Student: The target is a cupin domain-containing protein from Actinomycetes, and the binder is a nanobody.
Target sequence: MTLHVHLQTARTVGTAAATMRTLASPSSEPTMPFAVWRTELPAGSRGPEHTIDVDQFVVVVEGVIDVTVERSTYVVRSGDGLKLPAGASRTVSASGPAAAATLTVGQPGARASVGDADPVLVPWTA
Starting binder sequence: QVQLQESGGGLVQAGGSLRLSCAASGQTSKIYSMGWFRQAPGKEREFVALIIPPFDATYYADSVQGRFTISRDNAETTVYLQMNSLKPEDTAVYYCAATTTPRFIGYGDPSYWGQGTQVTVSS

In silico complex, binder last:
């Protein structure tokens, strides 16, 4: 079945650091084999350090993000992508003067962990 | 068991603000998410907002987006609903709710409910 998802009506979940708008997930199409969402990061935002239990691939569509993976920091510019390996600790920031936006694809139903806390279902991937 | 106790309801003029609180007690370590639902006279209970720790991921019904903010106190299992720019259509009994299963919106009813607190928005 063909689905056209409009960004302005996409399911939207926010955190202190970012807004996530889901373009594809099992919540809208139960047999969808992947989740795709847009993340909007205000200028100066810094997300929490966390892990994700599945691989994810991030493409920057506007602005610049800084991604720290384990002990390495990557500056990812508009048009570029970064693979985030399952289990690797990461922190995502938009530390420049402008907001940033990304598109991420990954397996649905991702779980995130902060420190030693139990994994939590990431709502924008479900 | 988990018990939920709401407070902060009342009467307010349109355009005004109210802040609701919900304190959870009992077996709170099993709570996955907390949120708010509301029920206007003669209508079915409807979703308002939820928050999922530890990232405090939030989700809002379209009708309250931009006007209501859900938050929580990390030191205590207490959630808040800040309601700004209130409209007569927001008049309802507001219920705190808690879910113990890791489900997203559209699955299962919340496992625990508060008694409700009345919010009345006058013209």
């Amino acid at each position: 079945m063909t689905l056209h998802v409009h960004l302005q009506t996409a399911r939207t979940v926010g955190t202190a650091a970012a807004t996530m708008r889901t373009l594809a997930s099992p919540s809208s199409e139960p047999t969808m084999p992947f989740a795709v969402w847009r993340t909007e990061l205000p200028a100066g935002s810094r997300g929490p350090e966390h892990t994700i239990d599945v691989d994810q691939f991030v493409v920057v569509v506007e602005g610049v993000i800084d991604v720290t993976v384990e002990r390495s920091t990557y500056v990812v510019r508009s048009g570029d992508g970064l693979k985030l390996p399952a289990g690797a600790s990461r922190t995502v920031s938009a530390s420049g003067p402008a907001a940033a936006a990304t598109l991420t694809v990954g397996q649905p139903g991702a779980r995130a962990s902060v420190g030693d806390a139990d994994p939590v279902l990431v709502p924008w991937t479900a | 068991q988990v018990q939920l106790q709401e407070s902060g309801g009342g009467l307010v003029q349109a355009g005004g603000s109210l802040r609701l609180s919900c304190a959870a007690s009992g077996q709170t370590s099993k709570i996955y998410s907390m949120g708010w639902f509301r029920q206007a006279p003669g209508k079915e209970r409807e979703f308002v907002a939820l928050i999922i720790p530890p990232f405090d991921a939030t989700y809002y019904a379209d009708s309250v987006q931009g006007r209501f903010t859900i938050s929580r106190d990390n030191a205590e299992t207490t959630v808040y609903l800040q309601m700004n720019s209130l409209k007569p259509e927001d008049t309802a009994v507001y219920y705190c709710a808690a879910t113990t299963t890791p489900r997203f919106i559209g699955y299962g009813d919340p496992s625990y409910w508060g008694q409700g607190t009345q919010v009345t928005v006058s013209s």
All structures and binding effects discussed here are computed predictions, not measurements. Numbering each chain sequentially, the first step makes three mutations in the binder: I52Y in CDR2, and T101E/F104W in CDR3. How does that compare with the starting design?

Tutor: It ranks better, so all three mutations are carried forward and this becomes the baseline. At 52, isoleucine packs on the target's P123, and tyrosine still does. At 104 the change is wider: phenylalanine packs on R11 and P123, while tryptophan packs on R11, V13, S27, P123 and A126. E101, like T101 before it, has no steady contact with the target. Elsewhere, the binder's F55 gains packing on W124, while Y59 loses its packing on R11 and V13. A larger aromatic surface at 104 probably helps, but the three mutations came together, so none can claim the gain alone.

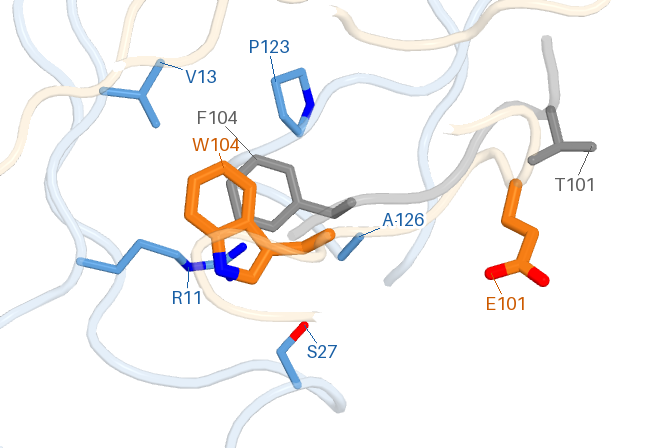
Close-up of F104W and T101E, with the old side chains gray, the new ones orange, and target residues R11, V13, S27, P123 and A126 blue. Throughout, dashed lines are the polar contacts of just the one model drawn; the text counts only contacts that most of the models share.

Student: The next step is Y32K/F55L/Y59L, one mutation in CDR1 and two in CDR2. What happens?

Tutor: This one is predicted to impair binding severely, and the baseline stays. In the baseline, Y32 packs on the target's L121 and its side chain hydrogen-bonds to that residue's backbone. F55 is the busiest of the three, packing on T15, P48, H50, A112, V114 and W124. Y59 only grazes T12 and V13. For the triple mutant, the model finds no placement it trusts, so there are no new contacts to read. One plausible reason is that lysine brings a positive charge to a spot beside a greasy leucine. The smaller leucine at 55 could matter too, and this step cannot separate them.

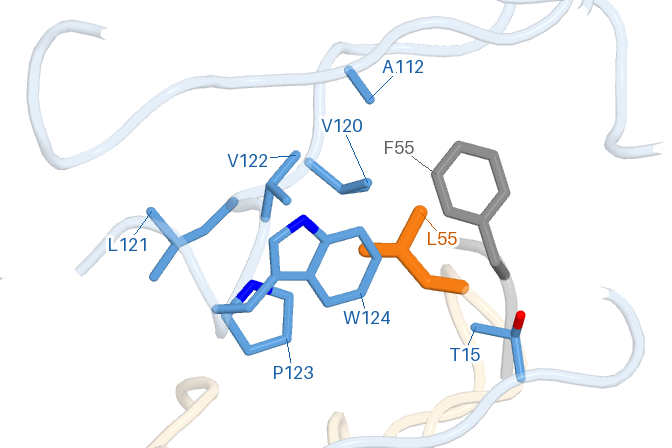
Close-up of F55L, with target residues T15, A112, V120, L121, V122, P123 and W124.

Student: What about Y32R/D56G/Y59D? That is CDR1 again, plus two CDR2 positions.

Tutor: It is strongly disfavored by the calculation, so the baseline is unchanged. The contacts at stake are Y32's packing and hydrogen bond at L121, a light touch from D56 on the target's G14, and Y59's light touch on T12 and V13. Again the variant has no reliable pose. Arginine and aspartate both put charge where an uncharged tyrosine had been, which may suit the nonpolar L121 and V13 poorly. That is an inference about the set, not a verdict on any one mutation.

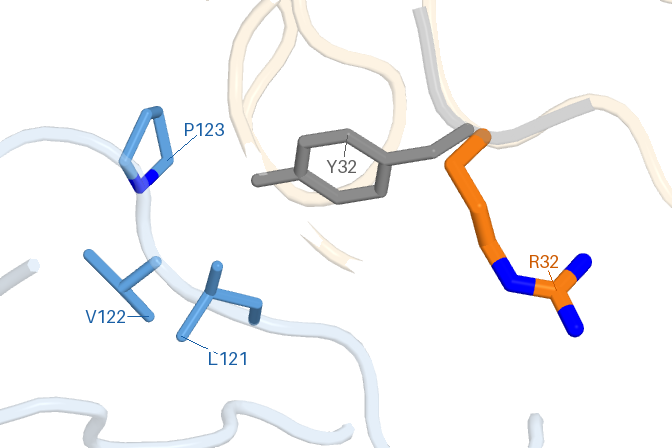
Close-up of Y32R, laid onto the earlier design's pose, with target residues L121, V122 and P123.

Student: Now P53T in CDR2 together with P102V in CDR3. Do these two prolines matter?

Tutor: As a pair, their replacement ranks worse, and neither mutation is kept. P53 packs on the target's V120, but T53 makes only slight contact there. P102 packs on L121, and V102 does the same. F55, though not mutated, loses its packing on W124. The likely cost is weaker nonpolar contact around 53 and 55, although the step doesn't show which mutation causes it.

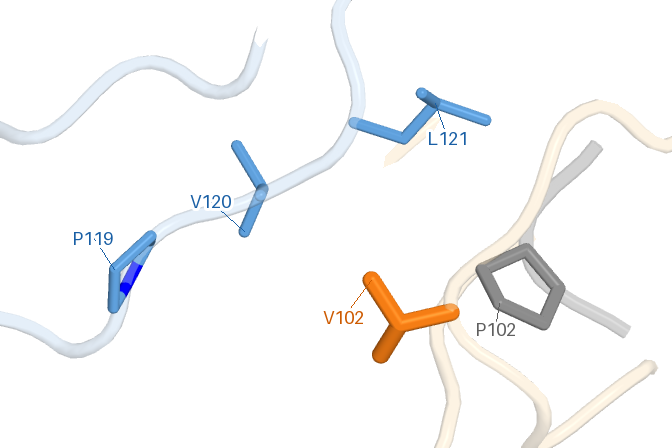
Close-up of P102V, with target residues P119, V120 and L121.

Student: The next step tries P53G with Y59F, both in CDR2. How do they do?

Tutor: They are predicted to be very harmful, and the baseline holds. P53 starts out packed on V120, while Y59 just brushes T12 and V13. The double mutant yields no dependable pose. Glycine has no side chain to pack on V120 and makes the loop more flexible, so it is a reasonable suspect. Y59F is the milder change, removing only a hydroxyl, but nothing here tests it by itself.

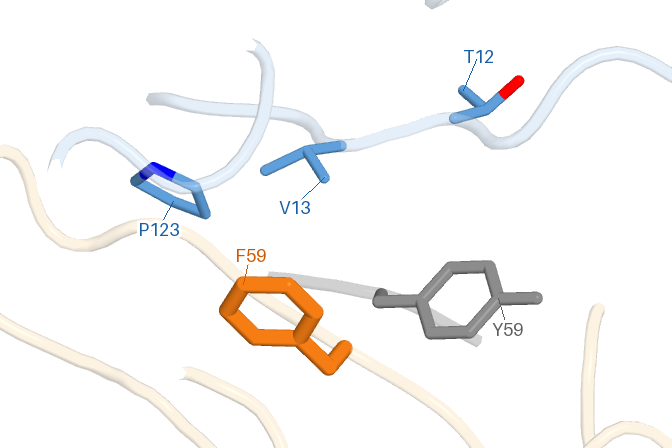
Close-up of Y59F, with target residues T12, V13 and P123.

Student: And Y59L/W104L, which puts leucine at one CDR2 and one CDR3 position?

Tutor: That pair is inferior by the score, so Y59 and W104 remain. The contacts move in opposite directions. L59 packs on T12 and V13, which Y59 only touches lightly. L104, however, keeps just R11 out of W104's set of R11, V13, S27, P123 and A126. The smaller side chain at 104 probably gives up more than leucine at 59 gains, though the two were not tested apart.

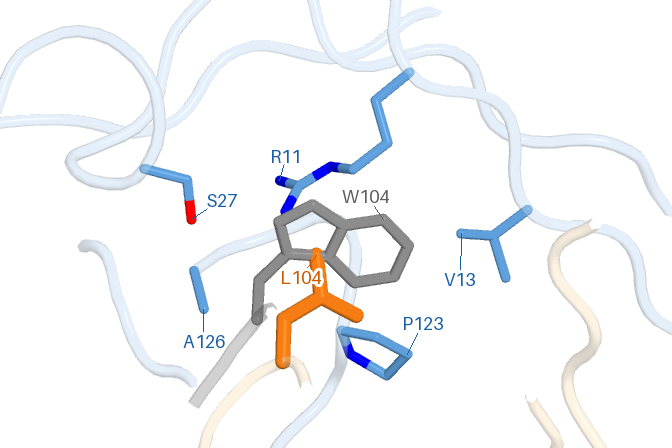
Close-up of W104L, with target residues R11, V13, S27, P123 and A126.

Student: Next is Y32S/F55G/A57G, with one mutation in CDR1 and two in CDR2. What is the prediction?

Tutor: Much worse than the baseline, which therefore stays. Y32 contributes packing and a hydrogen bond at L121, and F55 packs on six target residues: T15, P48, H50, A112, V114 and W124. A57 lies lightly against V13, G14, T15, P123 and W124. With all three changed, no pose can be trusted. Glycine at 55 removes the whole aromatic ring, which is probably a serious loss, but the shares of the three mutations remain unknown.

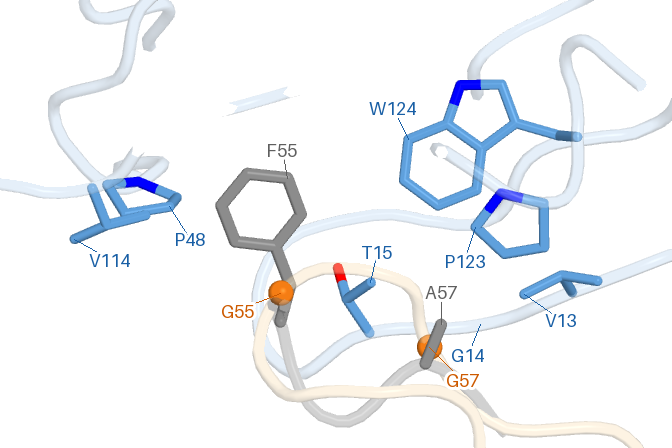
Close-up of F55G and A57G, laid onto the earlier design's pose, with target residues V13, G14, T15, P48, V114, P123 and W124.

Student: Here is a single mutation, T58N in CDR2. Both residues are polar, so is the swap tolerated?

Tutor: No, it ranks far worse, and T58 is kept. This residue bonds to the target's G14 in two ways: backbone to backbone, and from its own side chain to G14's backbone. The asparagine variant has no confident placement, so the fate of those bonds can't be seen. Because asparagine can also hydrogen-bond, polarity alone doesn't explain the drop; its different size and shape may. Here the effect does belong to one mutation.

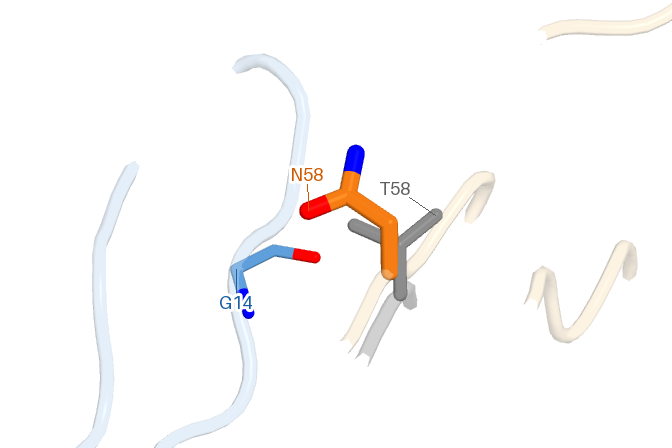
Close-up of T58N, with target residue G14.

Student: Another single mutation, A57K, sits right next door in CDR2. What does lysine do there?

Tutor: It is predicted to impair binding badly, and A57 stays. Alanine rests lightly against V13, G14, T15, P123 and W124 of the target. No trustworthy pose emerges with lysine. A small residue with so many neighbors probably leaves little room for a long, charged side chain.

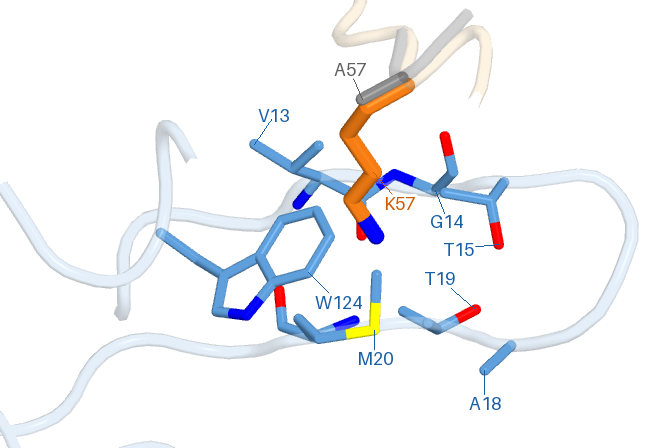
Close-up of A57K, laid onto the earlier design's pose, with target residues V13, G14, T15, A18, T19, M20 and W124.

Student: Now Y52I/P54V in CDR2 with W104F in CDR3. Positions 52 and 104 would go back to their starting residues. Does that cost anything?

Tutor: It does: the combination ranks worse, so the baseline keeps Y52, P54 and W104. I52 still packs on P123, and V54 still packs on V120, as the residues before them did. F104 has only faint contact with S27, L121 and A126, far less than W104's packing. F55 also shifts, giving up P48, H50 and V114 for V120, L121 and V122. Less aromatic surface at 104 is a likely part of the cost, but the three mutations can't be told apart.

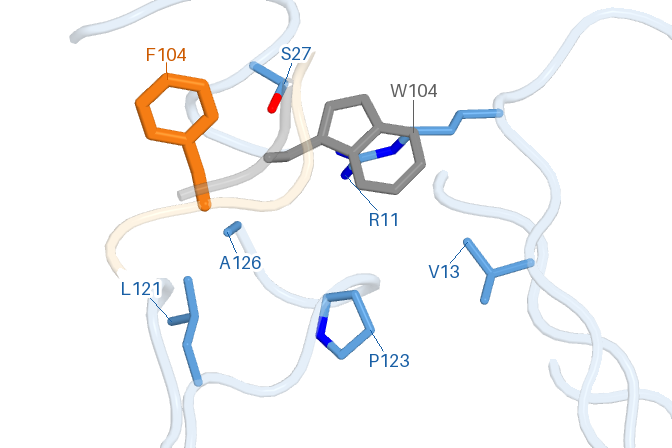
Close-up of W104F, with target residues R11, V13, S27, L121, P123 and A126.

Student: What if P54 becomes leucine instead, as P54L, along with T100L in CDR3?

Tutor: This pair is superior by the score, and both mutations join the baseline. P54 packs on V120, whereas L54 packs on A112 and V122. F55 gives up its own packing on A112. Position 100 has no steady target contact before or after. Leucine's larger nonpolar side chain probably suits these nonpolar target residues, but T100L came along, so P54L can't take all the credit.

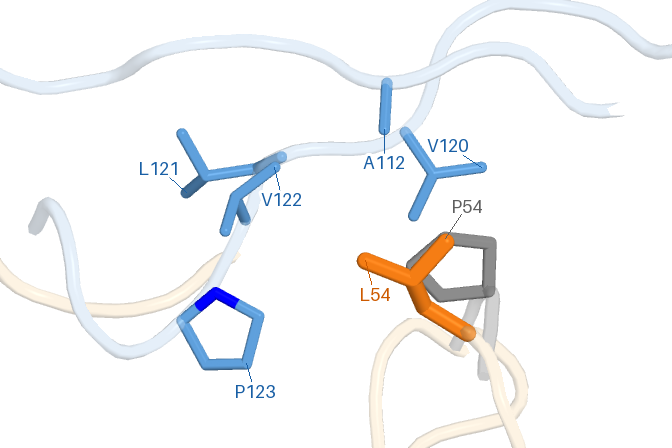
Close-up of P54L, with target residues A112, V120, L121, V122 and P123.

Student: From this new baseline, the step is F55Y/Y59S in CDR2 and I105N in CDR3. Is that better or worse?

Tutor: Neither, to any clear degree: it ranks about level, so the baseline is kept. F55 packs on P48, H50, V114 and W124; Y55 packs on T15, P48 and V114. Y59 trades its packing on R11 and T12 for a hydrogen bond from the serine side chain to T12's backbone. At 105, a light touch on S27 becomes light touches on P26, S27 and P30. Tyrosine keeps an aromatic ring at 55, which may be why the set holds up.

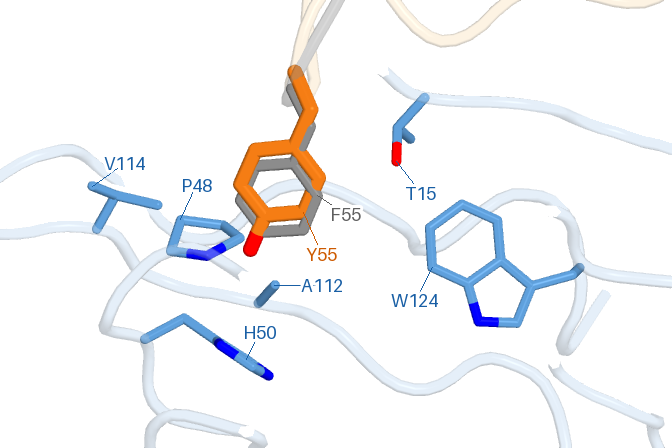
Close-up of F55Y, with target residues T15, P48, H50, A112, V114 and W124.

Student: How about Y32P in CDR1 with Y107L in CDR3?

Tutor: The pair is predicted to be harmless, but it brings no gain, so it isn't adopted. That is surprising given the contacts. Y32 packs on V120 and L121 and hydrogen-bonds to L121's backbone; P32 has no steady contact. Y107's slight touch on R11 and S27 also vanishes, and P102 loses its packing on L121. The one gain is I105 packing on R11. The contacts don't account for the level result, but they suggest that Y32's interactions are not indispensable in this background.

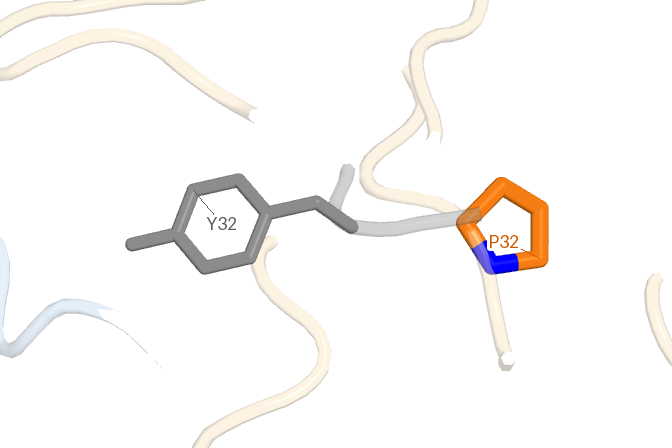
Close-up of Y32P, with the old binder laid onto the new pose and no target residue close enough to be drawn.

Student: Next, S111D, toward the end of CDR3. Does a negative charge there change anything?

Tutor: Hardly: it ranks about the same, and S111 is retained. Neither serine nor aspartate has a steady contact with the target. A charge this far from the partner probably has little to act on.

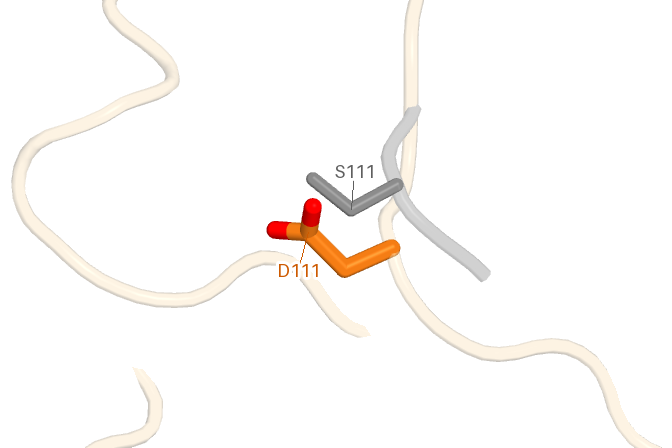
Close-up of S111D, with no target residue close enough to be drawn.

Student: And G106R, also in CDR3, which replaces the smallest residue with a long, positively charged one?

Tutor: There is no clear change, so the baseline keeps G106. Glycine lightly touches S27; arginine lightly touches P26 and P30. One weak set of contacts replaces another, which fits the level ranking.

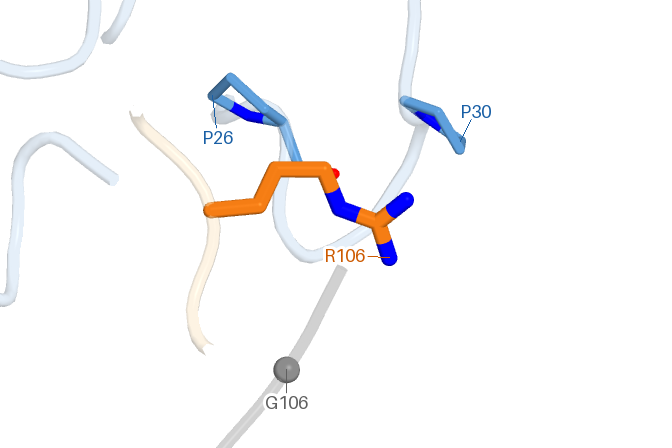
Close-up of G106R, with the old binder laid onto the new pose and target residues P26 and P30.

Student: The next step is F55L in CDR2, this time alone. What does it show?

Tutor: It ranks worse, and F55 stays. Phenylalanine packs on P48, H50, V114 and W124, while leucine packs on V120 and P123 instead. L54 loses its packing on A112 and V122, and Y59 gains packing on V13. Leucine is nonpolar too, so greasiness alone isn't enough here; the aromatic ring's size and shape probably matter.

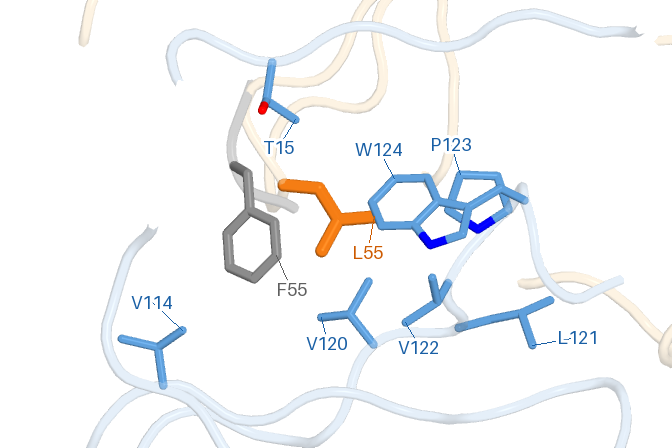
Close-up of F55L, with target residues T15, V114, V120, L121, V122, P123 and W124.

Student: Then S33A, a single mutation in CDR1. What does the calculation say?

Tutor: It is favored, and A33 enters the baseline. Neither serine nor alanine has a steady contact with the target, so the contacts don't explain the gain. An indirect effect within the nanobody is possible, but that is only a guess.

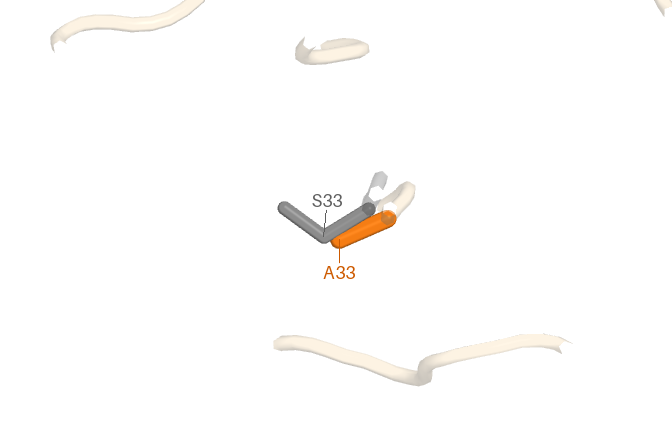
Close-up of S33A, with no target residue close enough to be drawn.

Student: So which design finishes on top, and what does it contain?

Tutor: The last baseline does, and it ranks far better than the starting design. It carries S33A, I52Y, P54L, T100L, T101E and F104W.
Final binder sequence: QVQLQESGGGLVQAGGSLRLSCAASGQTSKIYAMGWFRQAPGKEREFVALIYPLFDATYYADSVQGRFTISRDNAETTVYLQMNSLKPEDTAVYYCAATLEPRWIGYGDPSYWGQGTQVTVSS

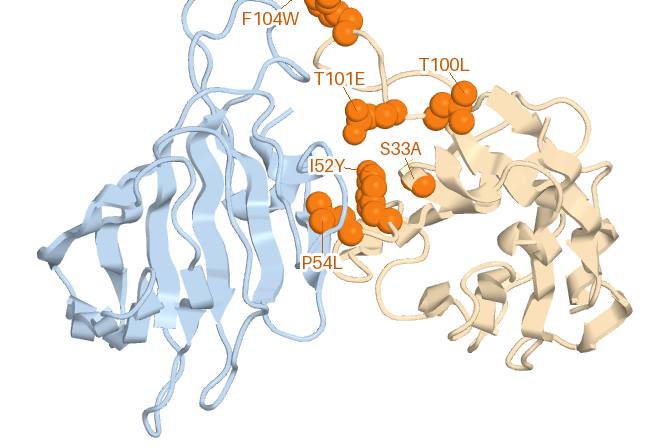
The whole final complex, with the target pale blue, the binder pale orange, and the side chains that differ from the start shown as orange spheres.

Student: What, then, does this target want from a binder?

Tutor: The predictions favor a CDR2 that fits closely against a largely nonpolar surface. The firmest lessons come from single mutations. Keep threonine at 58, where it bonds to G14, since asparagine ranks far worse. Keep 57 small, and avoid lysine there. Keep phenylalanine at 55, against P48, H50, V114 and W124: leucine ranks worse, while tyrosine appears in a set that holds level.

Other lessons are less certain because mutations came together. Leucine at 54, near A112, V120 and V122, arrived in a winning pair. Tyrosine at 52, on P123, and tryptophan at 104 arrived in a winning trio, and sets that shrink 104 rank worse. Even so, W104 is not among the main contacts of the final pose, so its role stays open. Proline at 53 looks worth keeping, as both sets that replace it lose.

At 32, tyrosine makes good contacts with V120 and L121, and the sets placing lysine, arginine or serine there do very badly. Proline, though, sits in a set that holds level, so tyrosine isn't strictly required; charge is the thing to be wary of. Position 59 gives mixed signals: serine appears in a level set, but leucine, phenylalanine and aspartate appear only in losing ones.

The CDR3 positions 106 and 111 tolerate the single changes tried, with little gained. Finally, S33A is a reminder that a residue without target contact can still improve the predicted ranking.